Fitting a nanobody to a Streptomyces helix-turn-helix regulator

A surface that mixes aromatic rings with charged and polar groups poses two problems at once: a binder must cover the nonpolar parts, and it must give the polar groups partners to replace the water they lose. The site considered here, on a helix-turn-helix transcriptional regulator from Streptomyces, spread such a mixture across helices and loops. All structures and outcomes described are model predictions, and none was measured experimentally.

Target sequence: MRAMPRSNNDKFPLFYVTDGPWPQVVLAPTAPLSAHCGLLLARDLDRTMRSRELSLRGLAEMAQVAHSTVARVLNGEVLPDIGTLTRLEDALDLQLWPGPAAVRAAAAGGTANPGRL

Starting nanobody: QLQLVESGGGLVQPGGSLRLSCEASGFISPYSSDGWYRQAPGKQRELVAFIDSYGETDYADSVKGRFTISRDNAKNTVYLQMNSLRPEDTAIYYCAKFNRIETEDYVPLDIYWGKGTPVTVSS

Residues are numbered sequentially along each chain, without an antibody numbering scheme. At the start, the binder's Leu47, Phe50 and Phe98 lay against the target's Phe12, Leu14 and Phe15, while its third binding loop, CDR3, reached target residues including Trp22, Leu56, His67 and Asn75. Each variant was made from the running best, initially this design.

The model indicated that D110Y, in CDR3, left the interface about as strong as before. Neither aspartate nor tyrosine made steady contact with the target, so the ring had no evident partner. The binder's Asp58 gained contact with target Phe15, but the change was not kept.

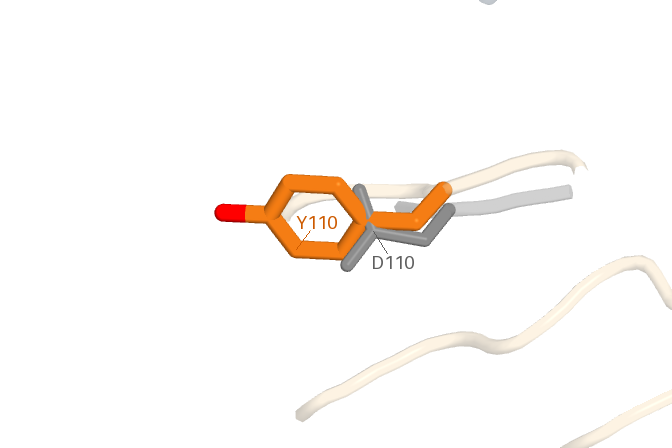
D110Y is shown with the old side chain gray and the new one orange; target residues, blue in close-ups, are too distant to appear here. In every panel, a dashed line is a polar contact in that particular model; a bond that most other predictions lack is treated as absent in the text.

Per the model, P108S in CDR3 greatly enhanced recognition of the target. Proline had only grazed target Arg50, and serine only grazed target Asn75, but the pose shifted. The binder's Tyr37 and Phe50 gained packing against target Val17 and Phe15, respectively, and its Arg45 formed a salt bridge with target Asp19, while its Ser33 lost a hydrogen bond to target Glu77. Proline restricts the backbone, so its removal may have let the whole nanobody settle more favorably. This variant became the running best.

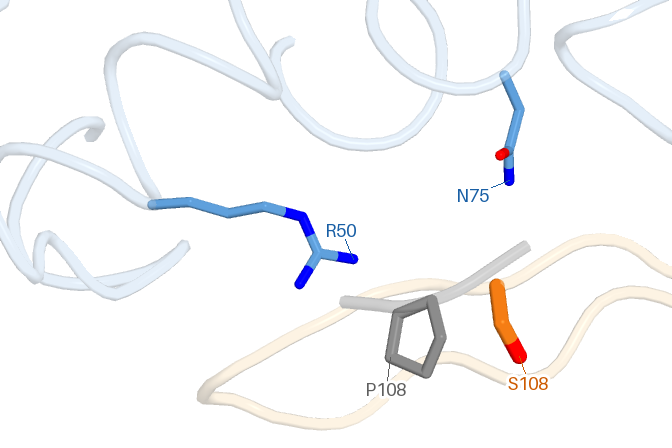
P108S is shown with target Arg50 and Asn75.

Relative to the running best, R100Y in CDR3 made the predicted interaction weaker. In the pose adopted after P108S, arginine formed a salt bridge with target Glu77, despite lying near the target's positive Arg72. Tyrosine instead rested against target Leu56, Leu74 and Asn75. The pose moved again, gaining contacts with target His67, Arg72 and Glu77 but losing framework contacts with target Val17, Thr18 and Asp19. The gains apparently did not repay the losses, and Arg100 stayed.

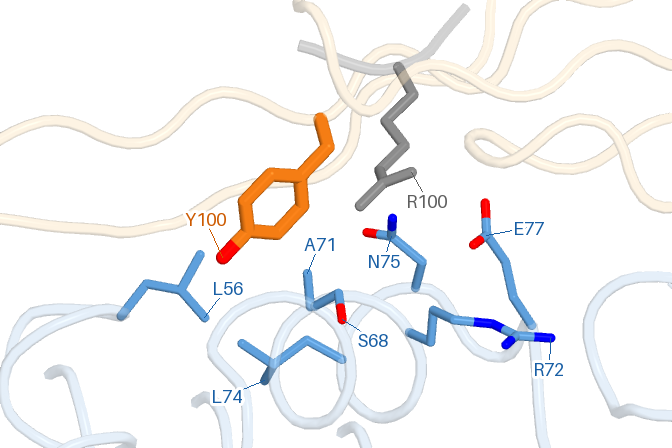
R100Y is shown with target residues including Leu56, Arg72, Leu74, Asn75 and Glu77.

Set against the running best, I111F in CDR3 was predicted roughly to match it. Isoleucine lay against target Trp22; phenylalanine kept that contact and also reached target Leu14, Val17, Asp19 and Gly20. However, the binder's Tyr37 and Trp113 lost their packing with target Val17 and Thr18. The larger ring seemed to redistribute contact without net benefit, and it was not adopted.

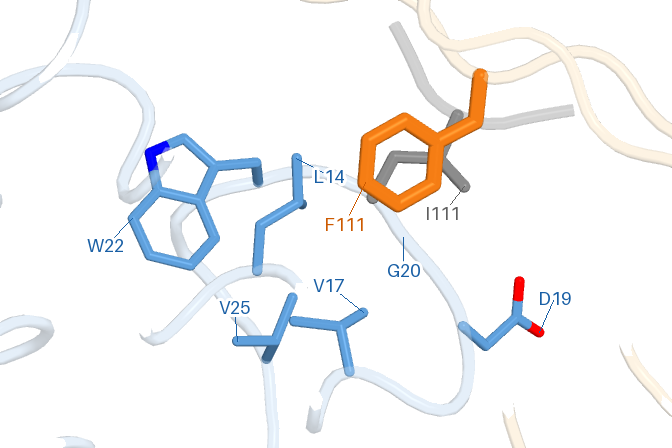
I111F is shown with target Leu14, Val17, Asp19, Gly20, Trp22 and Val25.

The binder with D52I, in CDR2, was predicted to underperform the running best. Aspartate had no steady target partner, whereas isoleucine touched target Phe12. That pairing looked chemically reasonable, so the contacts did not explain the decline. Asp52 was retained.

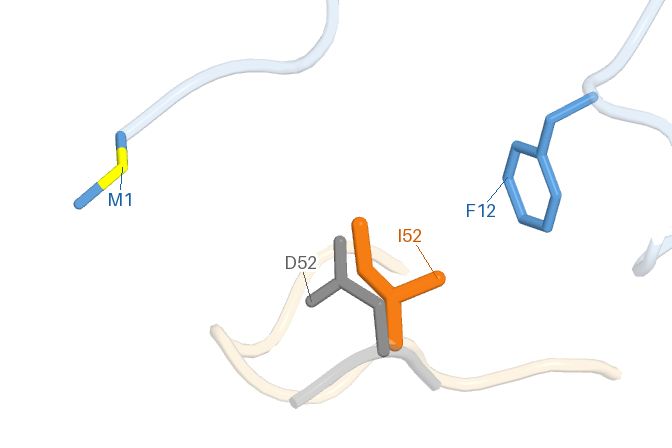
D52I is shown with target Met1 and Phe12.

Swapped into the running best, the CDR3 change E102R severely impaired modelled binding. Glutamate had hydrogen-bonded to target His67 and lain against both His67 and Ala71. Arginine contacted target Leu56, His67 and Ser68 but made no such bond, and a new hydrogen bond from binder Asp61 to target Asn9 did not compensate. The histidine probably favored a hydrogen-bond acceptor here, a role that arginine's positive side chain could not fill. The change was discarded.

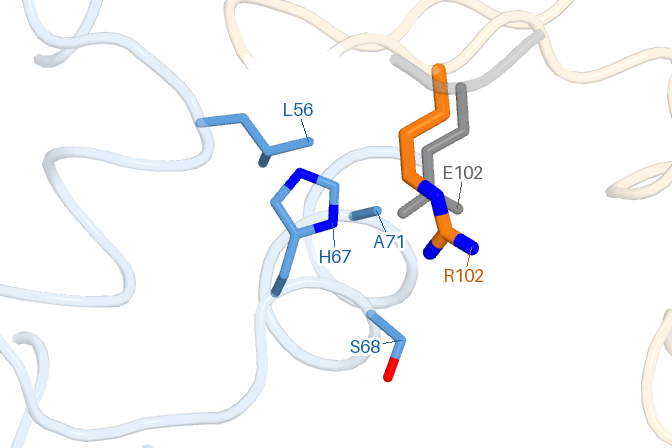
E102R is shown with target Leu56, His67, Ser68 and Ala71.

The model found that E56D, in CDR2, left the interface essentially intact. Neither acid held a steady target contact, so shortening the side chain while preserving its charge presumably disturbed little. The running best stood.

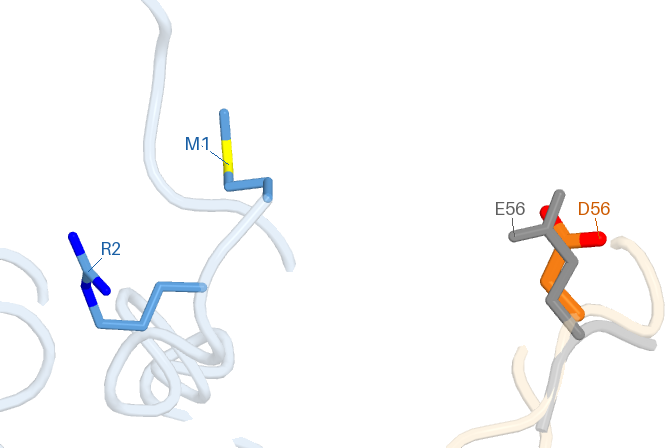
E56D is shown with target Met1 and Arg2.

According to the model, L109W in CDR3 greatly impaired recognition. Leucine sat among target Leu14, Trp22 and Asn75, and tryptophan kept these neighbors while adding a hydrogen bond to Asn75. Yet the pose shifted. Although binder Ser33 regained its bond to target Glu77, the framework residues Tyr37 and Arg45 lost contacts with target Val17, Thr18 and Asp19. The bulky indole probably could be accommodated only by displacing the nanobody, and Leu109 stayed.

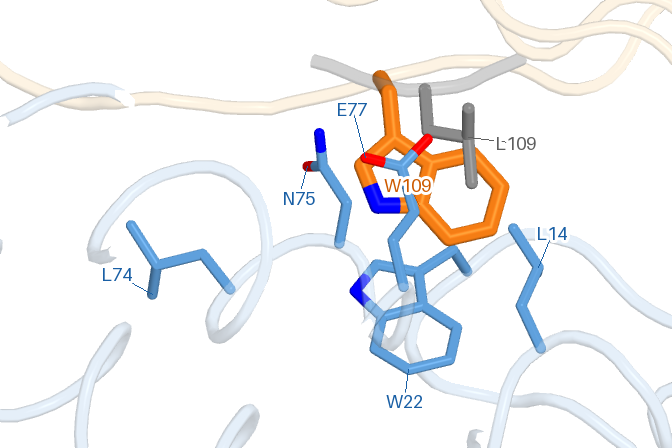
L109W is shown with target Leu14, Trp22, Leu74, Asn75 and Glu77.

Compared with the running best, T103Q in CDR3 made the computed interaction weaker. Threonine had only brushed target Leu56 and His67, and glutamine found no steady partner. The neighboring binder residue Glu102 lost contact with target Ala71, and binder Arg45 lost its salt bridge to target Asp19. Binder Arg100 no longer lay near the like charge of target Arg72, but the indirect losses apparently mattered more. The change was dropped.

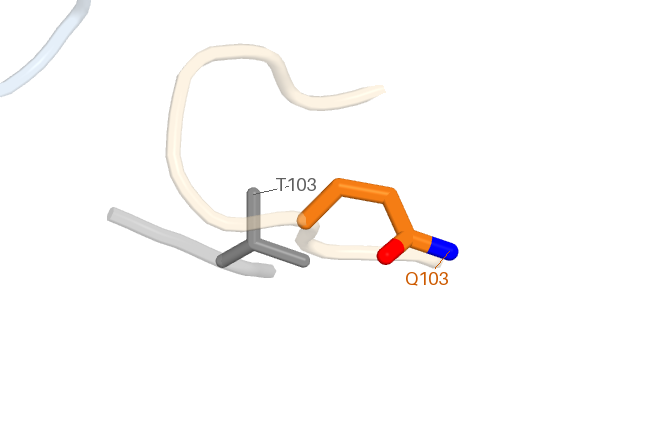
T103Q is shown with no target residue near enough to draw.

Ranked against the running best, T103Y fell short in the prediction. Tyrosine gave up threonine's light contacts and made no lasting ones. Binder Glu102 again left target Ala71, and binder Glu104 lost its backbone hydrogen bond with target Arg57, suggesting that the ring disturbed the path of the loop. Threonine remained.

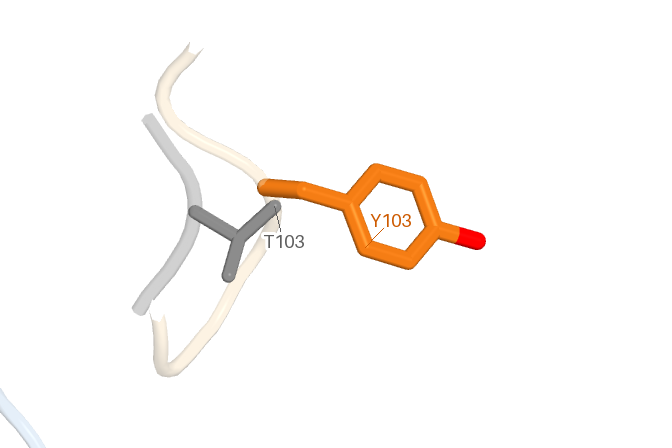
T103Y is shown with no target residue within drawing range.

The binder with T103K underperformed the running best in the model and was set aside. Lysine had no steady target contact, and the binder's Arg45, Tyr54 and Glu102 lost polar links to target Asp19, Arg72 and His67, respectively. Since amide, aromatic and basic replacements all fared worse, the small, branched threonine probably helped to shape the loop for its neighbors.

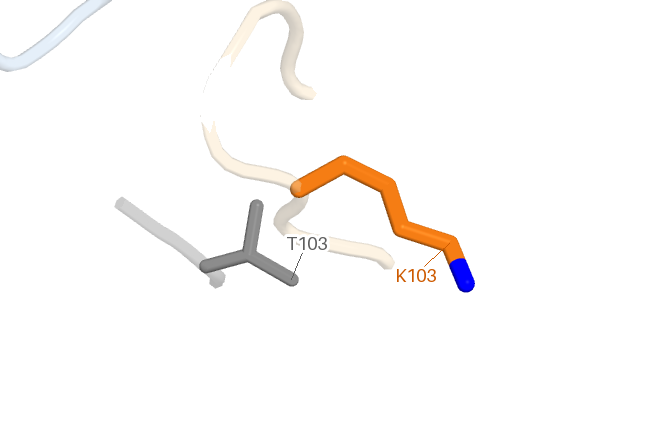
T103K is shown without target residues, none being close enough.

Introduced into the running best, I111E sharply reduced predicted binding. Isoleucine's packing against target Trp22 gave way to contact with target Pro21 and a hydrogen bond to the Trp22 backbone. The binder's Tyr37, Gln44 and Arg45 also lost contacts with target Val17, Pro29 and Thr18. Given that phenylalanine had been tolerated, this position seemed to need a nonpolar side chain, perhaps because stripping water from a carboxylate cost more than the new bond returned. Ile111 was kept.

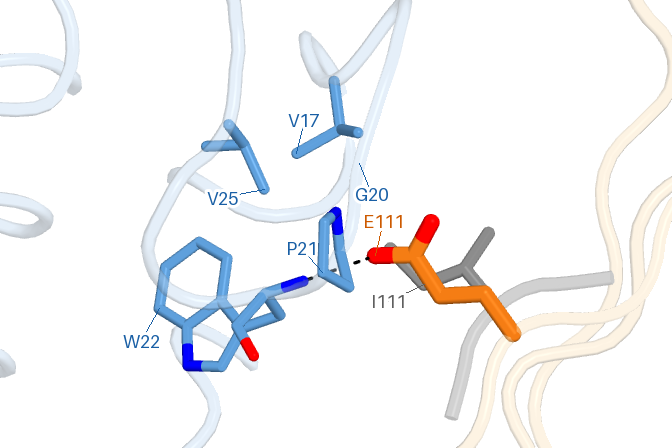
I111E is shown with target Val17, Gly20, Pro21, Trp22 and Val25.

The model indicated that Y106R, in CDR3, left the strength of the interface about the same. Tyrosine had made only glancing contact with target Leu56, while arginine came near the target's positive Arg50. There was little packing to lose, and water may have screened the repulsion. The change was not carried forward.

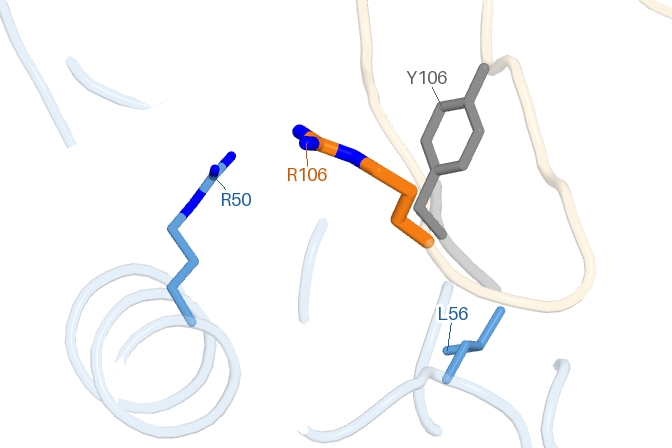
Y106R is shown with target Arg50 and Leu56.

Per the model, V107T in CDR3 enhanced recognition of the target. Valine lay against the target's helical residues Ala71, Leu74 and Asn75. Threonine, nearly the same shape but with a hydroxyl in place of a methyl, kept the packing with Ala71 and Leu74 and hydrogen-bonded to Asn75. Binder Arg100 also gained contact with that asparagine. The benefit plausibly came from giving the amide a polar partner without adding bulk. This variant, carrying P108S+V107T, became the running best.

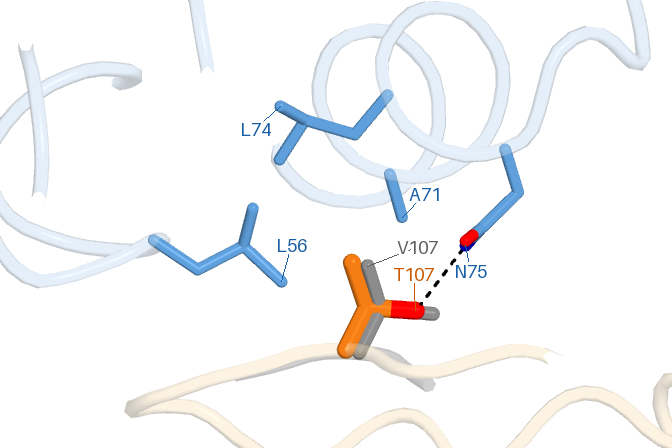
V107T is shown with target Leu56, Ala71, Leu74 and Asn75.

Relative to the new running best, E104P in CDR3 made the predicted interaction neither clearly stronger nor weaker. Glutamate had engaged target Arg57 through packing, a salt bridge and a backbone hydrogen bond. Proline lost the salt bridge but kept the packing, with backbone hydrogen bonds to both target Leu56 and Arg57. The backbone pairing may have offset the missing charge. Glu104 stayed.

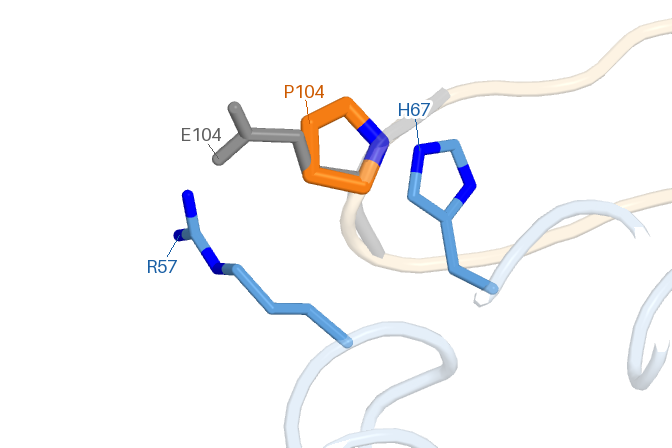
E104P is shown with target Arg57 and His67.

Set beside the running best, D58E in CDR2 came out about level in the model. Both acids formed a salt bridge with target Lys11 and lay against Lys11 and Phe15. Glutamate also reached target Phe12, without evident benefit, so either length appeared to serve the charge pair. Asp58 was retained.

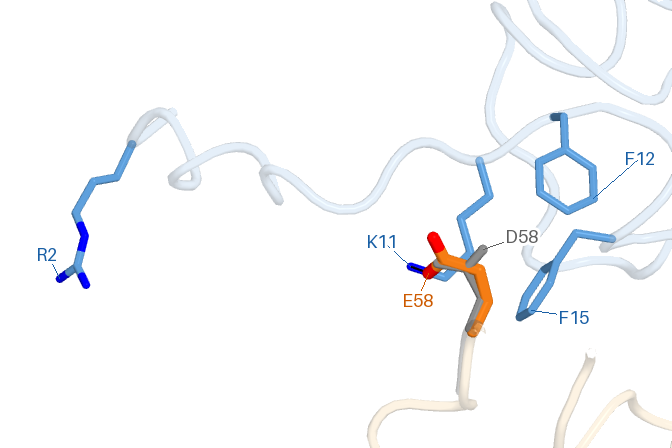
D58E is shown with target Arg2, Lys11, Phe12 and Phe15.

The binder with E102L was predicted to bind less well than the running best. Glutamate had fitted among target Leu56, His67, Ser68 and Ala71, hydrogen-bonding to the histidine. Leucine merely skimmed Leu56, His67 and Ala71, and binder Arg100 lost contact with target Asn75. Together with E102R, this suggested that losing the acceptor was costly and reversing its charge costlier still. The change was rejected.

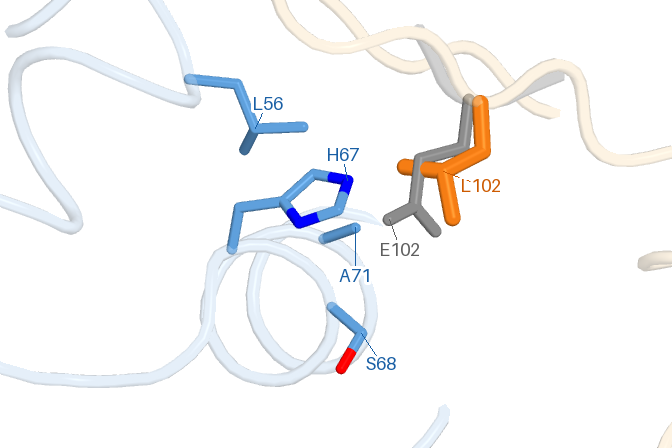
E102L is shown with target Leu56, His67, Ser68 and Ala71.

The best design overall carried P108S+V107T. It was predicted to be far better than the starting nanobody, although its interface was modelled with only moderate confidence.

Final sequence: QLQLVESGGGLVQPGGSLRLSCEASGFISPYSSDGWYRQAPGKQRELVAFIDSYGETDYADSVKGRFTISRDNAKNTVYLQMNSLRPEDTAIYYCAKFNRIETEDYTSLDIYWGKGTPVTVSS

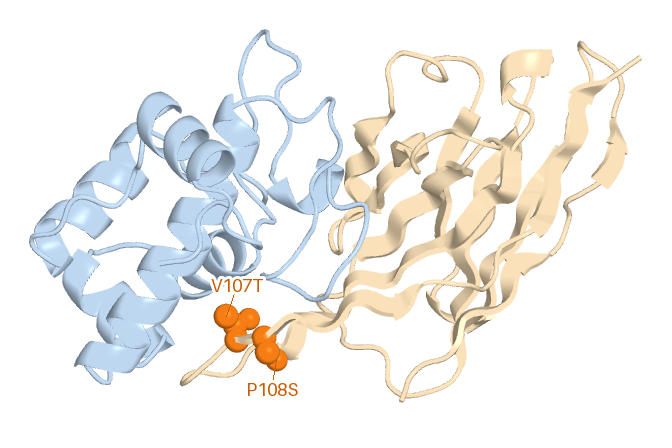
The final complex is shown with the target pale blue, the binder pale orange and the side chains changed by P108S+V107T as orange spheres.

Against this target, the predictions favored nonpolar cover for the hydrophobic surface. The binder's Leu47, Phe50 and Phe98 met the target's Phe12, Leu14 and Phe15, and its Leu109 and Ile111 met target Trp22. Binder position 109 did better with leucine than with a large ring, while position 111 accepted an aliphatic or aromatic side chain. The framework's Tyr37, Gln44 and Trp113, never varied, extended the interface to target Val17, Pro29 and Thr18.

Around this patch, the predictions favored matched polar partners on the binder: an acid at 58 for target Lys11, arginine at 100 for target Glu77, glutamate at 102 for target His67 and threonine at 107 for target Asn75. They also favored serine over proline at 108 and threonine at 103, in a loop whose backbone paired with target Leu56 and Arg57. The binder changes to avoid were an acid at 111, tryptophan at 109, larger residues at 103, isoleucine at 52, and replacements at 100 or 102 that gave up their polar bonds. Added local contact was a poor guide when it came at the expense of contacts elsewhere.